The target was a response regulatory domain-containing protein from Cytophagales.

Target sequence: MADTKTILIAEDSSVILNLTKKILELQNYKIVTAKNGREVLNQVEKQKIDAILMDLNIPIKNGMDCTREIRNHENKEIAGVPIIAVTGNANNYTMEEFKEAGINAYLPKPLDFDMLVQTVKQYVS

Starting nanobody, numbered sequentially along its chain: QVQLVESGGGLVQAGGSLRLSCTASGRTSSLAVVAWFRQAPGKERDRVSAIGDMFGPTWYHDSVKGRFTISRDNAKNTVYLQMNSLKPEDTAVYYCAANESSGRSVTVRYPYWGQGTQVTVSS

Modelled complex:
Amino acid sequence: MADTKTILIAEDSSVILNLTKKILELQNYKIVTAKNGREVLNQVEKQKIDAILMDLNIPIKNGMDCTREIRNHENKEIAGVPIIAVTGNANNYTMEEFKEAGINAYLPKPLDFDMLVQTVKQYVS
Amino acid sequence: QVQLVESGGGLVQAGGSLRLSCTASGRTSSLAVVAWFRQAPGKERDRVSAIGDMFGPTWYHDSVKGRFTISRDNAKNTVYLQMNSLKPEDTAVYYCAANESSGRSVTVRYPYWGQGTQVTVSS
């Protein structure tokens, strides 16, 4: 039997977070949620996360800084976790900035759920 | 404020290939997802493929997967749909559509549409 993959959704909007969770649960993923950057970091310490859907604009510690901190983690499984950036403000970032921080993929807001499902599958298969 | 213009449609024999182009003009820096839709006579308009901005994430409808390839040339503000192994059921008007990024919207909508280009695949 295949183990259930766990996706961490980092998003501070309850509406977006709940809808995204429902879509991914239909794909038989286990969903863990975070509404700020501190919660993201706590969750990756608490349990195995197979991919992170990281809204770059979350409070306390933004998604770019969270990504950098995860990539510097001493545990290589945590440091290597696939991170899919999500933002409605991609113009504030360059491809070089995303790559330097360690972002693996990007999805614009509003989330296209067909593209979301396909992208997540790519990184957890 | 954004105009989309398709080109590359035409008549082709079954098994043949066509390449559609969608060129954007105007305030194109706000565009995020560009998608190709098609509408056959008497049918609803269906999305066949989509491509995102950075990293170029793609999506394909199952009916075209493996035969169609979507790509993006940001220097030319152009999105391409390479259509290989064409079948008569691919006959339709093909439309290019685009959306914009928004941090607050939860619903994907396509405010920008091209005029469409006819693709006809004969037996």

All structures and outcomes here were computed rather than measured, and may not reflect real binding.

The first design made S29T+S101N+S102R in the binder. Ser29 had hydrogen-bonded through its backbone to target Asn91, Ser101 lay against target Gly88, and Ser102 paired backbones with target Lys109. Predicted binding came out about equal to the start, which remained the current lead. Asn101 added hydrogen bonds to the target backbone and Arg102 kept the pairing, but Thr29 lost its bond, so gains and losses may have cancelled.

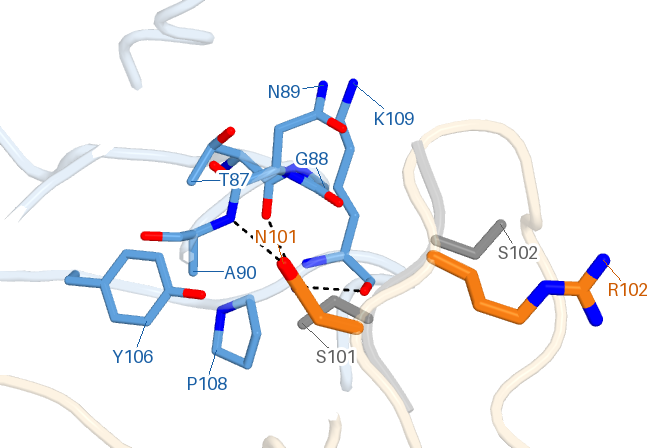
S101N+S102R near target Gly88 and Lys109, with old side chains gray, new ones orange and target residues blue. Each close-up shows one of several predicted models, with close polar atoms joined by dashes; some don't hold up in repeat predictions, and the text doesn't count them.

M54F+V106I replaced Met54, which sat against target Ala90, Met95, Phe98 and Tyr106, and Val106, which grazed the target helix around Val15. Modelled binding went up, and this became the current lead. Phe54 exchanged target Ala90 for Thr94, while Ile106 settled against target Val15. An aromatic ring plausibly suited the hydrophobic patch, though either replacement could have helped.

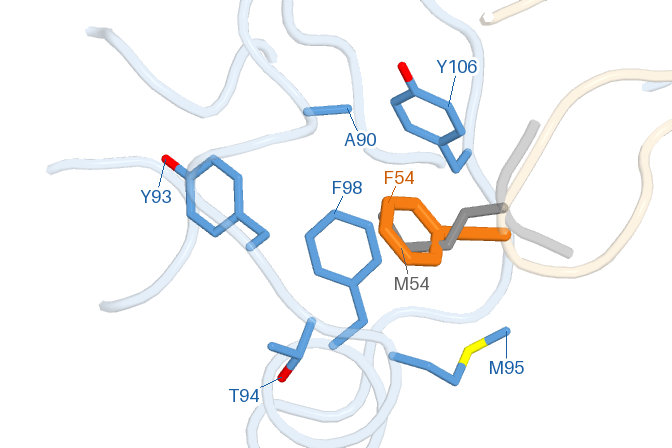
M54F beside target Met95, Phe98 and Tyr106.

Before G52T+P57T+S101A, binder Gly52 only brushed target Met115, Pro57 rested on target Leu107 and Met115, and Ser101 hydrogen-bonded to target Gly88. Checked in silico, the design looked like an upgrade and became the current lead. Thr52 reached target Tyr106 and Met115, Thr57 bonded to the backbone of target Tyr106 and touched Thr119, and Ala101 stayed against target Gly88. The threonines may have filled space and supplied a hydrogen-bond donor that proline lacked.

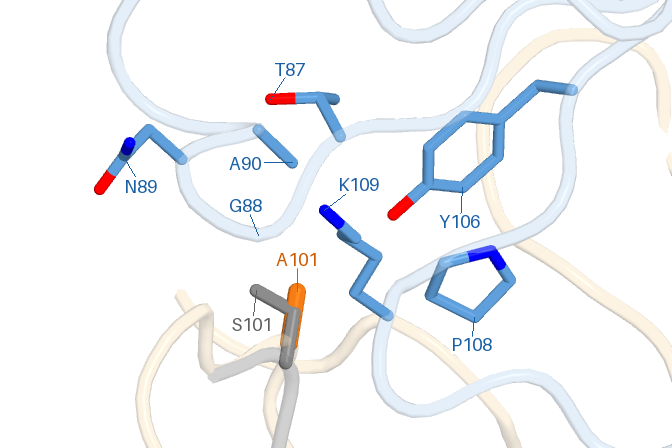
S101A beside target Gly88, Asn89 and Ala90.

N99W+G103P+R104D changed binder Asn99 and Arg104, neither in steady contact, and Gly103, which skimmed target Gly88. In the prediction, this set roughly matched the current lead and was not kept. Trp99 covered target Pro108, Lys109 and Pro110, Pro103 met target Gly88 and Asn89, and Asp104 found no partner. Losing the contact between binder Thr52 and target Met115 may have offset the additions.

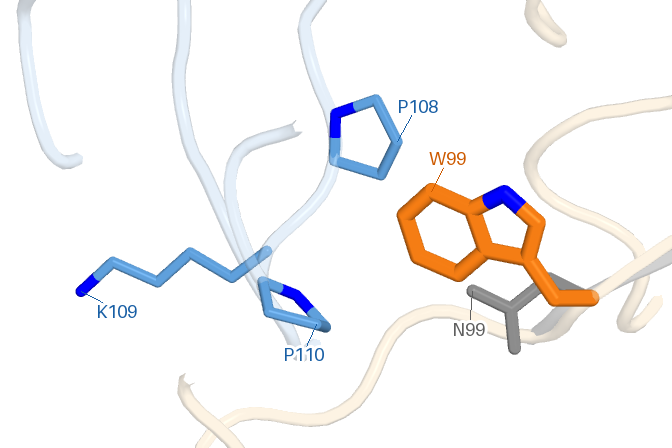
N99W beside target Pro108, Lys109 and Pro110.

D53G+S102G+V108Y altered Asp53, at the fringe of target Tyr106; Ser102, paired with target Lys109; and Val108, seated on target Pro110 and Asp112. Predicted affinity went down, and the current lead stayed. Tyr108 held no steady contact, and Gly102 paired with target Gly88 instead. The binder's CDR3 loop had probably shifted.

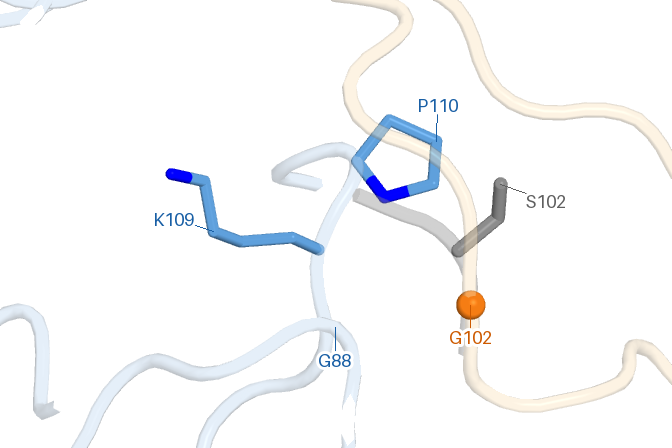
S102G near target Gly88, Lys109 and Pro110.

D53N+V108G again changed the binder's aspartate near target Tyr106 and its valine on target Pro110 and Asp112. Computed binding came out far weaker than for the current lead. Asn53 remained peripheral, Gly108 lost the valine's contacts, and the backbone pairing with target Lys109 disappeared. With both tyrosine and glycine failing to make contact, Val108 seemed to be a well-sized anchor for the loop.

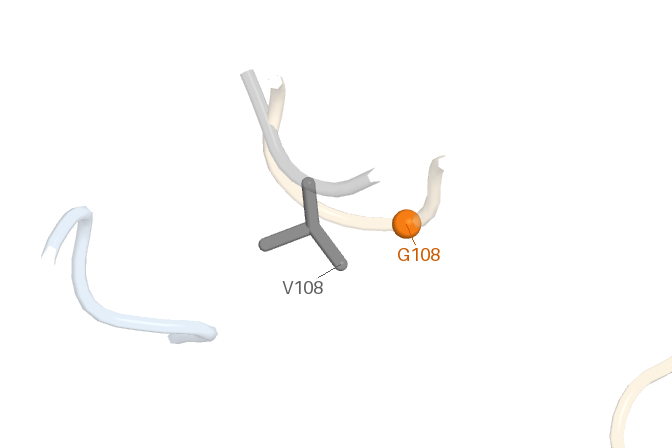
V108G, with the old binder laid onto the new pose.

T58S+S102W replaced Thr58, which grazed target Gln118, and Ser102, the partner of target Lys109. Predicted binding fell sharply against the current lead. Ser58 changed little, but Trp102 lost the backbone bond and binder Ala101 left target Gly88. Arginine had preserved that bond earlier, so the likely trouble was tryptophan's rigid bulk rather than length.

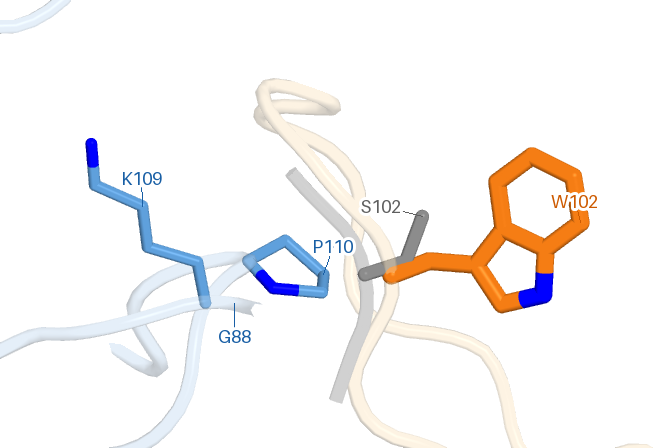
S102W near target Gly88, Lys109 and Pro110.

Next came F54H+W59N+V108L. Binder Phe54 had occupied the patch around target Phe98, Trp59 had covered target Asp114, Met115 and Gln118, and Val108 had touched target Pro110 and Asp112. In silico, this looked like a large downgrade. His54 and Asn59 hydrogen-bonded to target Tyr93 and Gln118 respectively, while Leu108 lost target Pro110. The new polar bonds apparently could not repay the lost hydrophobic packing.

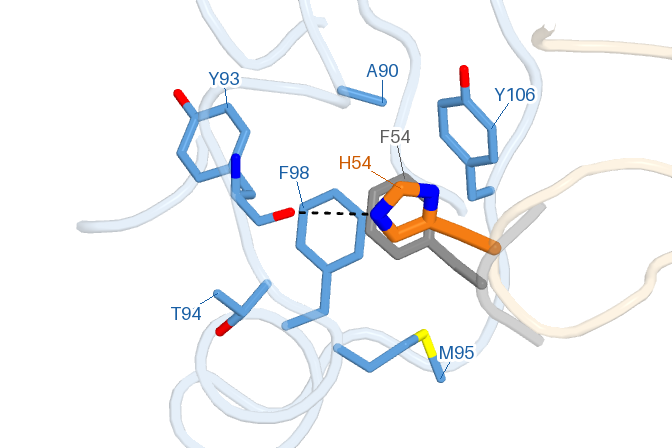
F54H among target Tyr93, Met95, Phe98 and Tyr106.

F54M+T57P restored two starting residues, removing the ring in the target's Phe98 patch and the threonine bonded to target Tyr106. The pair was predicted to underperform the current lead by a wide margin. Met54 missed target Ala90 and Tyr93, and Pro57 made only glancing contacts. This supported the value of the ring, the hydrogen bond or both.

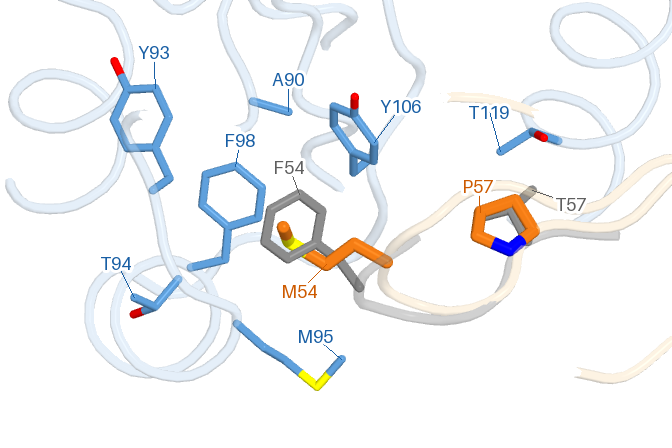
F54M+T57P near target Phe98, Tyr106 and Thr119.

V33I+F55G+A101S changed Val33, on target Pro108; Phe55, against target Met95, Phe98, Ile103, Asn104 and Ala105; and Ala101, on target Gly88. Predicted affinity dropped far below the current lead's. Ile33 kept its contact and Ser101 bonded to target Asn91, but Gly55 offered only a backbone bond to target Gln122. Vacating the hydrophobic site was the likeliest cost.

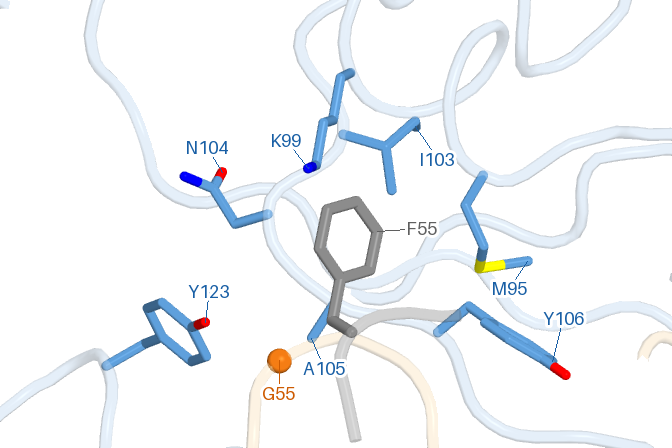
F55G near target Met95, Ile103, Asn104 and Ala105.

V33I+F55G changed the same valine on target Pro108 and phenylalanine beside target Ile103, leaving binder Ala101 alone. Modelled binding again came out far weaker, so the loss did not require A101S. Gly55 again gave up the ring's contacts, and binder Thr52 lost target Tyr106, suggesting that the disturbance spread through CDR2.

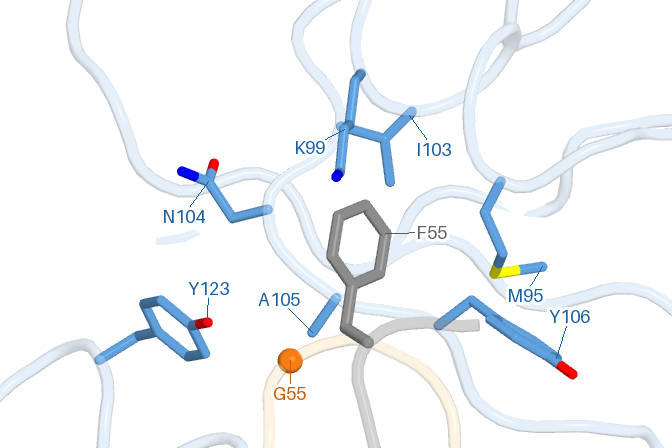
F55G near target Lys99, Ile103 and Tyr106.

F55Y+G103S+S105D replaced that phenylalanine, along with Gly103 near target Gly88 and Ser105 on target Pro110. Computed binding was down against the current lead. Tyr55 kept the ring's contacts and bonded to the backbone of target Lys99 and Ile103, while Ser103 stayed marginal and Asp105 stayed on target Pro110. Binder Thr52 lost target Met115, but the contacts did not clearly explain the decline.

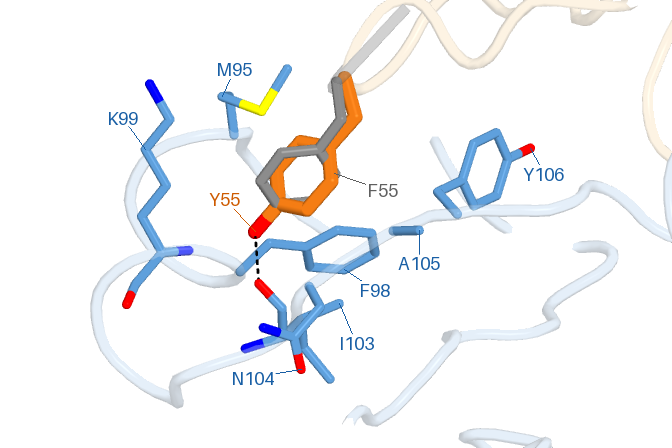
F55Y among target Phe98, Lys99 and Ile103.

A101Y+I106W enlarged Ala101, on target Gly88, and Ile106, which now only skimmed target Pro110. The prediction showed a large downgrade from the current lead. Yet Tyr101 reached target Ala90, Tyr106 and Pro108, and Trp106 met target Val15 and Leu19. Contacts alone did not account for this, though the two large rings may have strained the loop.

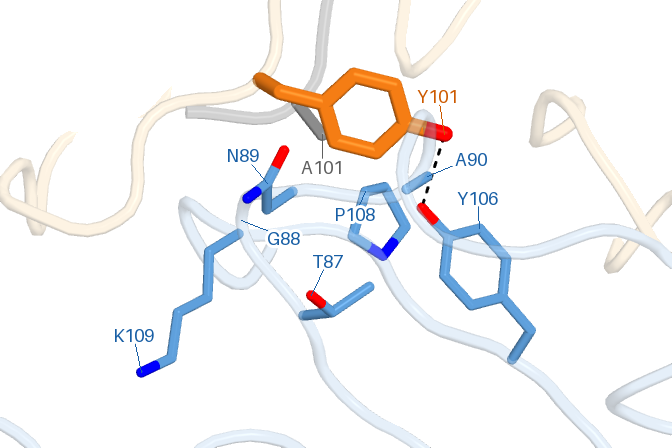
A101Y near target Gly88, Ala90, Tyr106 and Pro108.

F55L+G103P+I106L changed Phe55 in its hydrophobic site, Gly103 near target Gly88 and Ile106 near target Pro110. This set was predicted to outperform the current lead and took its place. Leu55 kept most of the ring's partners, trading target Met95 for Lys99; Pro103 lay against target Gly88 and Asn89; and Leu106 touched only lightly. Proline may have steadied the loop, although an earlier design containing it had shown no gain.

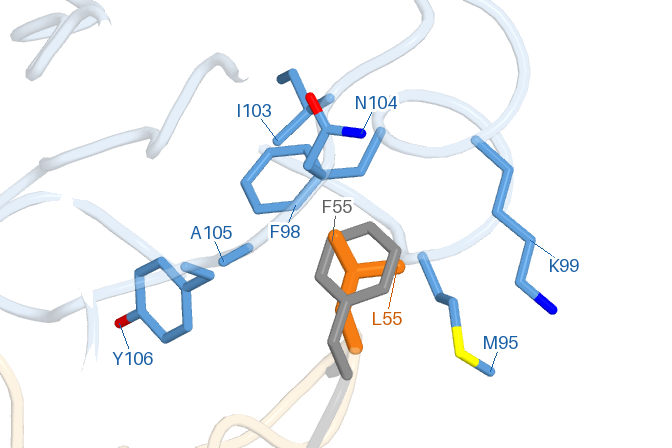
F55L among target Phe98, Lys99, Ile103 and Ala105.

L55F+A101S replaced Leu55, beside target Phe98 and Lys99, and Ala101, on target Gly88. Predicted affinity stayed about the same, and the current lead was retained. Phe55 regained target Met95, and Ser101 bonded to the backbone of target Gly88 and Ala90, while binder Thr52 lost a hydrogen bond to target Tyr106. Both positions seemed to tolerate these conservative exchanges.

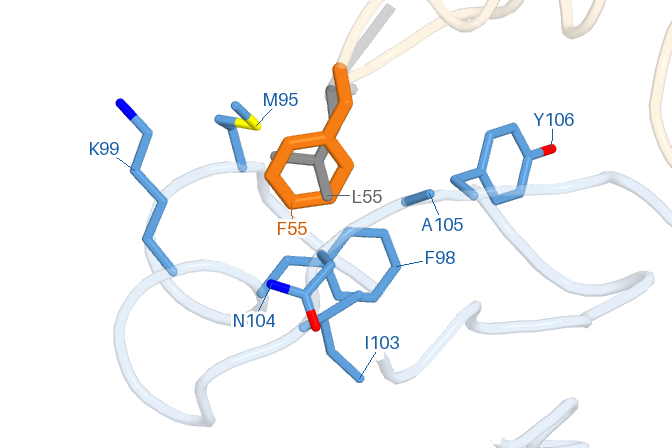
L55F among target Met95, Phe98 and Ile103.

The best design overall carried G52T+M54F+F55L+P57T+S101A+G103P+V106L and was predicted to bind far better than the start.

Final sequence: QVQLVESGGGLVQAGGSLRLSCTASGRTSSLAVVAWFRQAPGKERDRVSAITDFLGTTWYHDSVKGRFTISRDNAKNTVYLQMNSLKPEDTAVYYCAANEASPRSLTVRYPYWGQGTQVTVSS

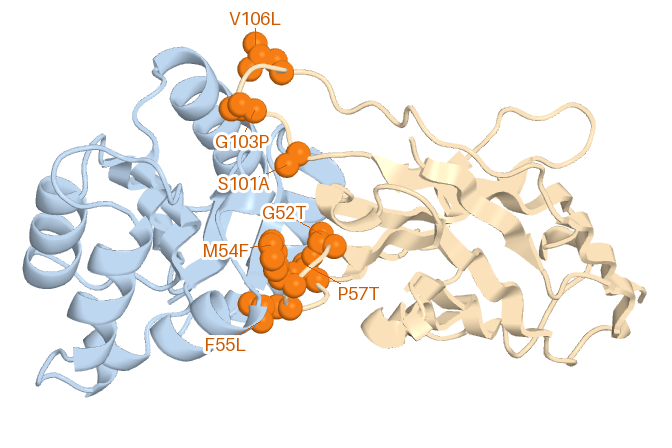
The final complex, with the target pale blue, the binder pale orange and side chains that differ from the start as orange spheres.

The predictions favored a hydrophobic CDR2 against the target surface around Met95, Phe98 and Ile103, with phenylalanine at binder position 54 and leucine or phenylalanine at 55. Beside them, they favored threonines at 52 and 57, bonded to the backbone of target Tyr106, and Trp59 across the target helix bearing Met115. In CDR3 they favored compact residues: alanine or serine at 101, Ser102 paired with target Lys109, Pro103 against target Gly88, and Val108 on target Pro110 and Asp112.

They disfavored designs with glycine at binder position 55 or 108, polar replacements at 54 and 59, or large rings at 101, 102, 106 or 108, although none of these was tested alone. Extra contacts and hydrogen bonds were not enough in themselves, and the favored designs kept both the hydrophobic patch filled and the backbone pairing intact.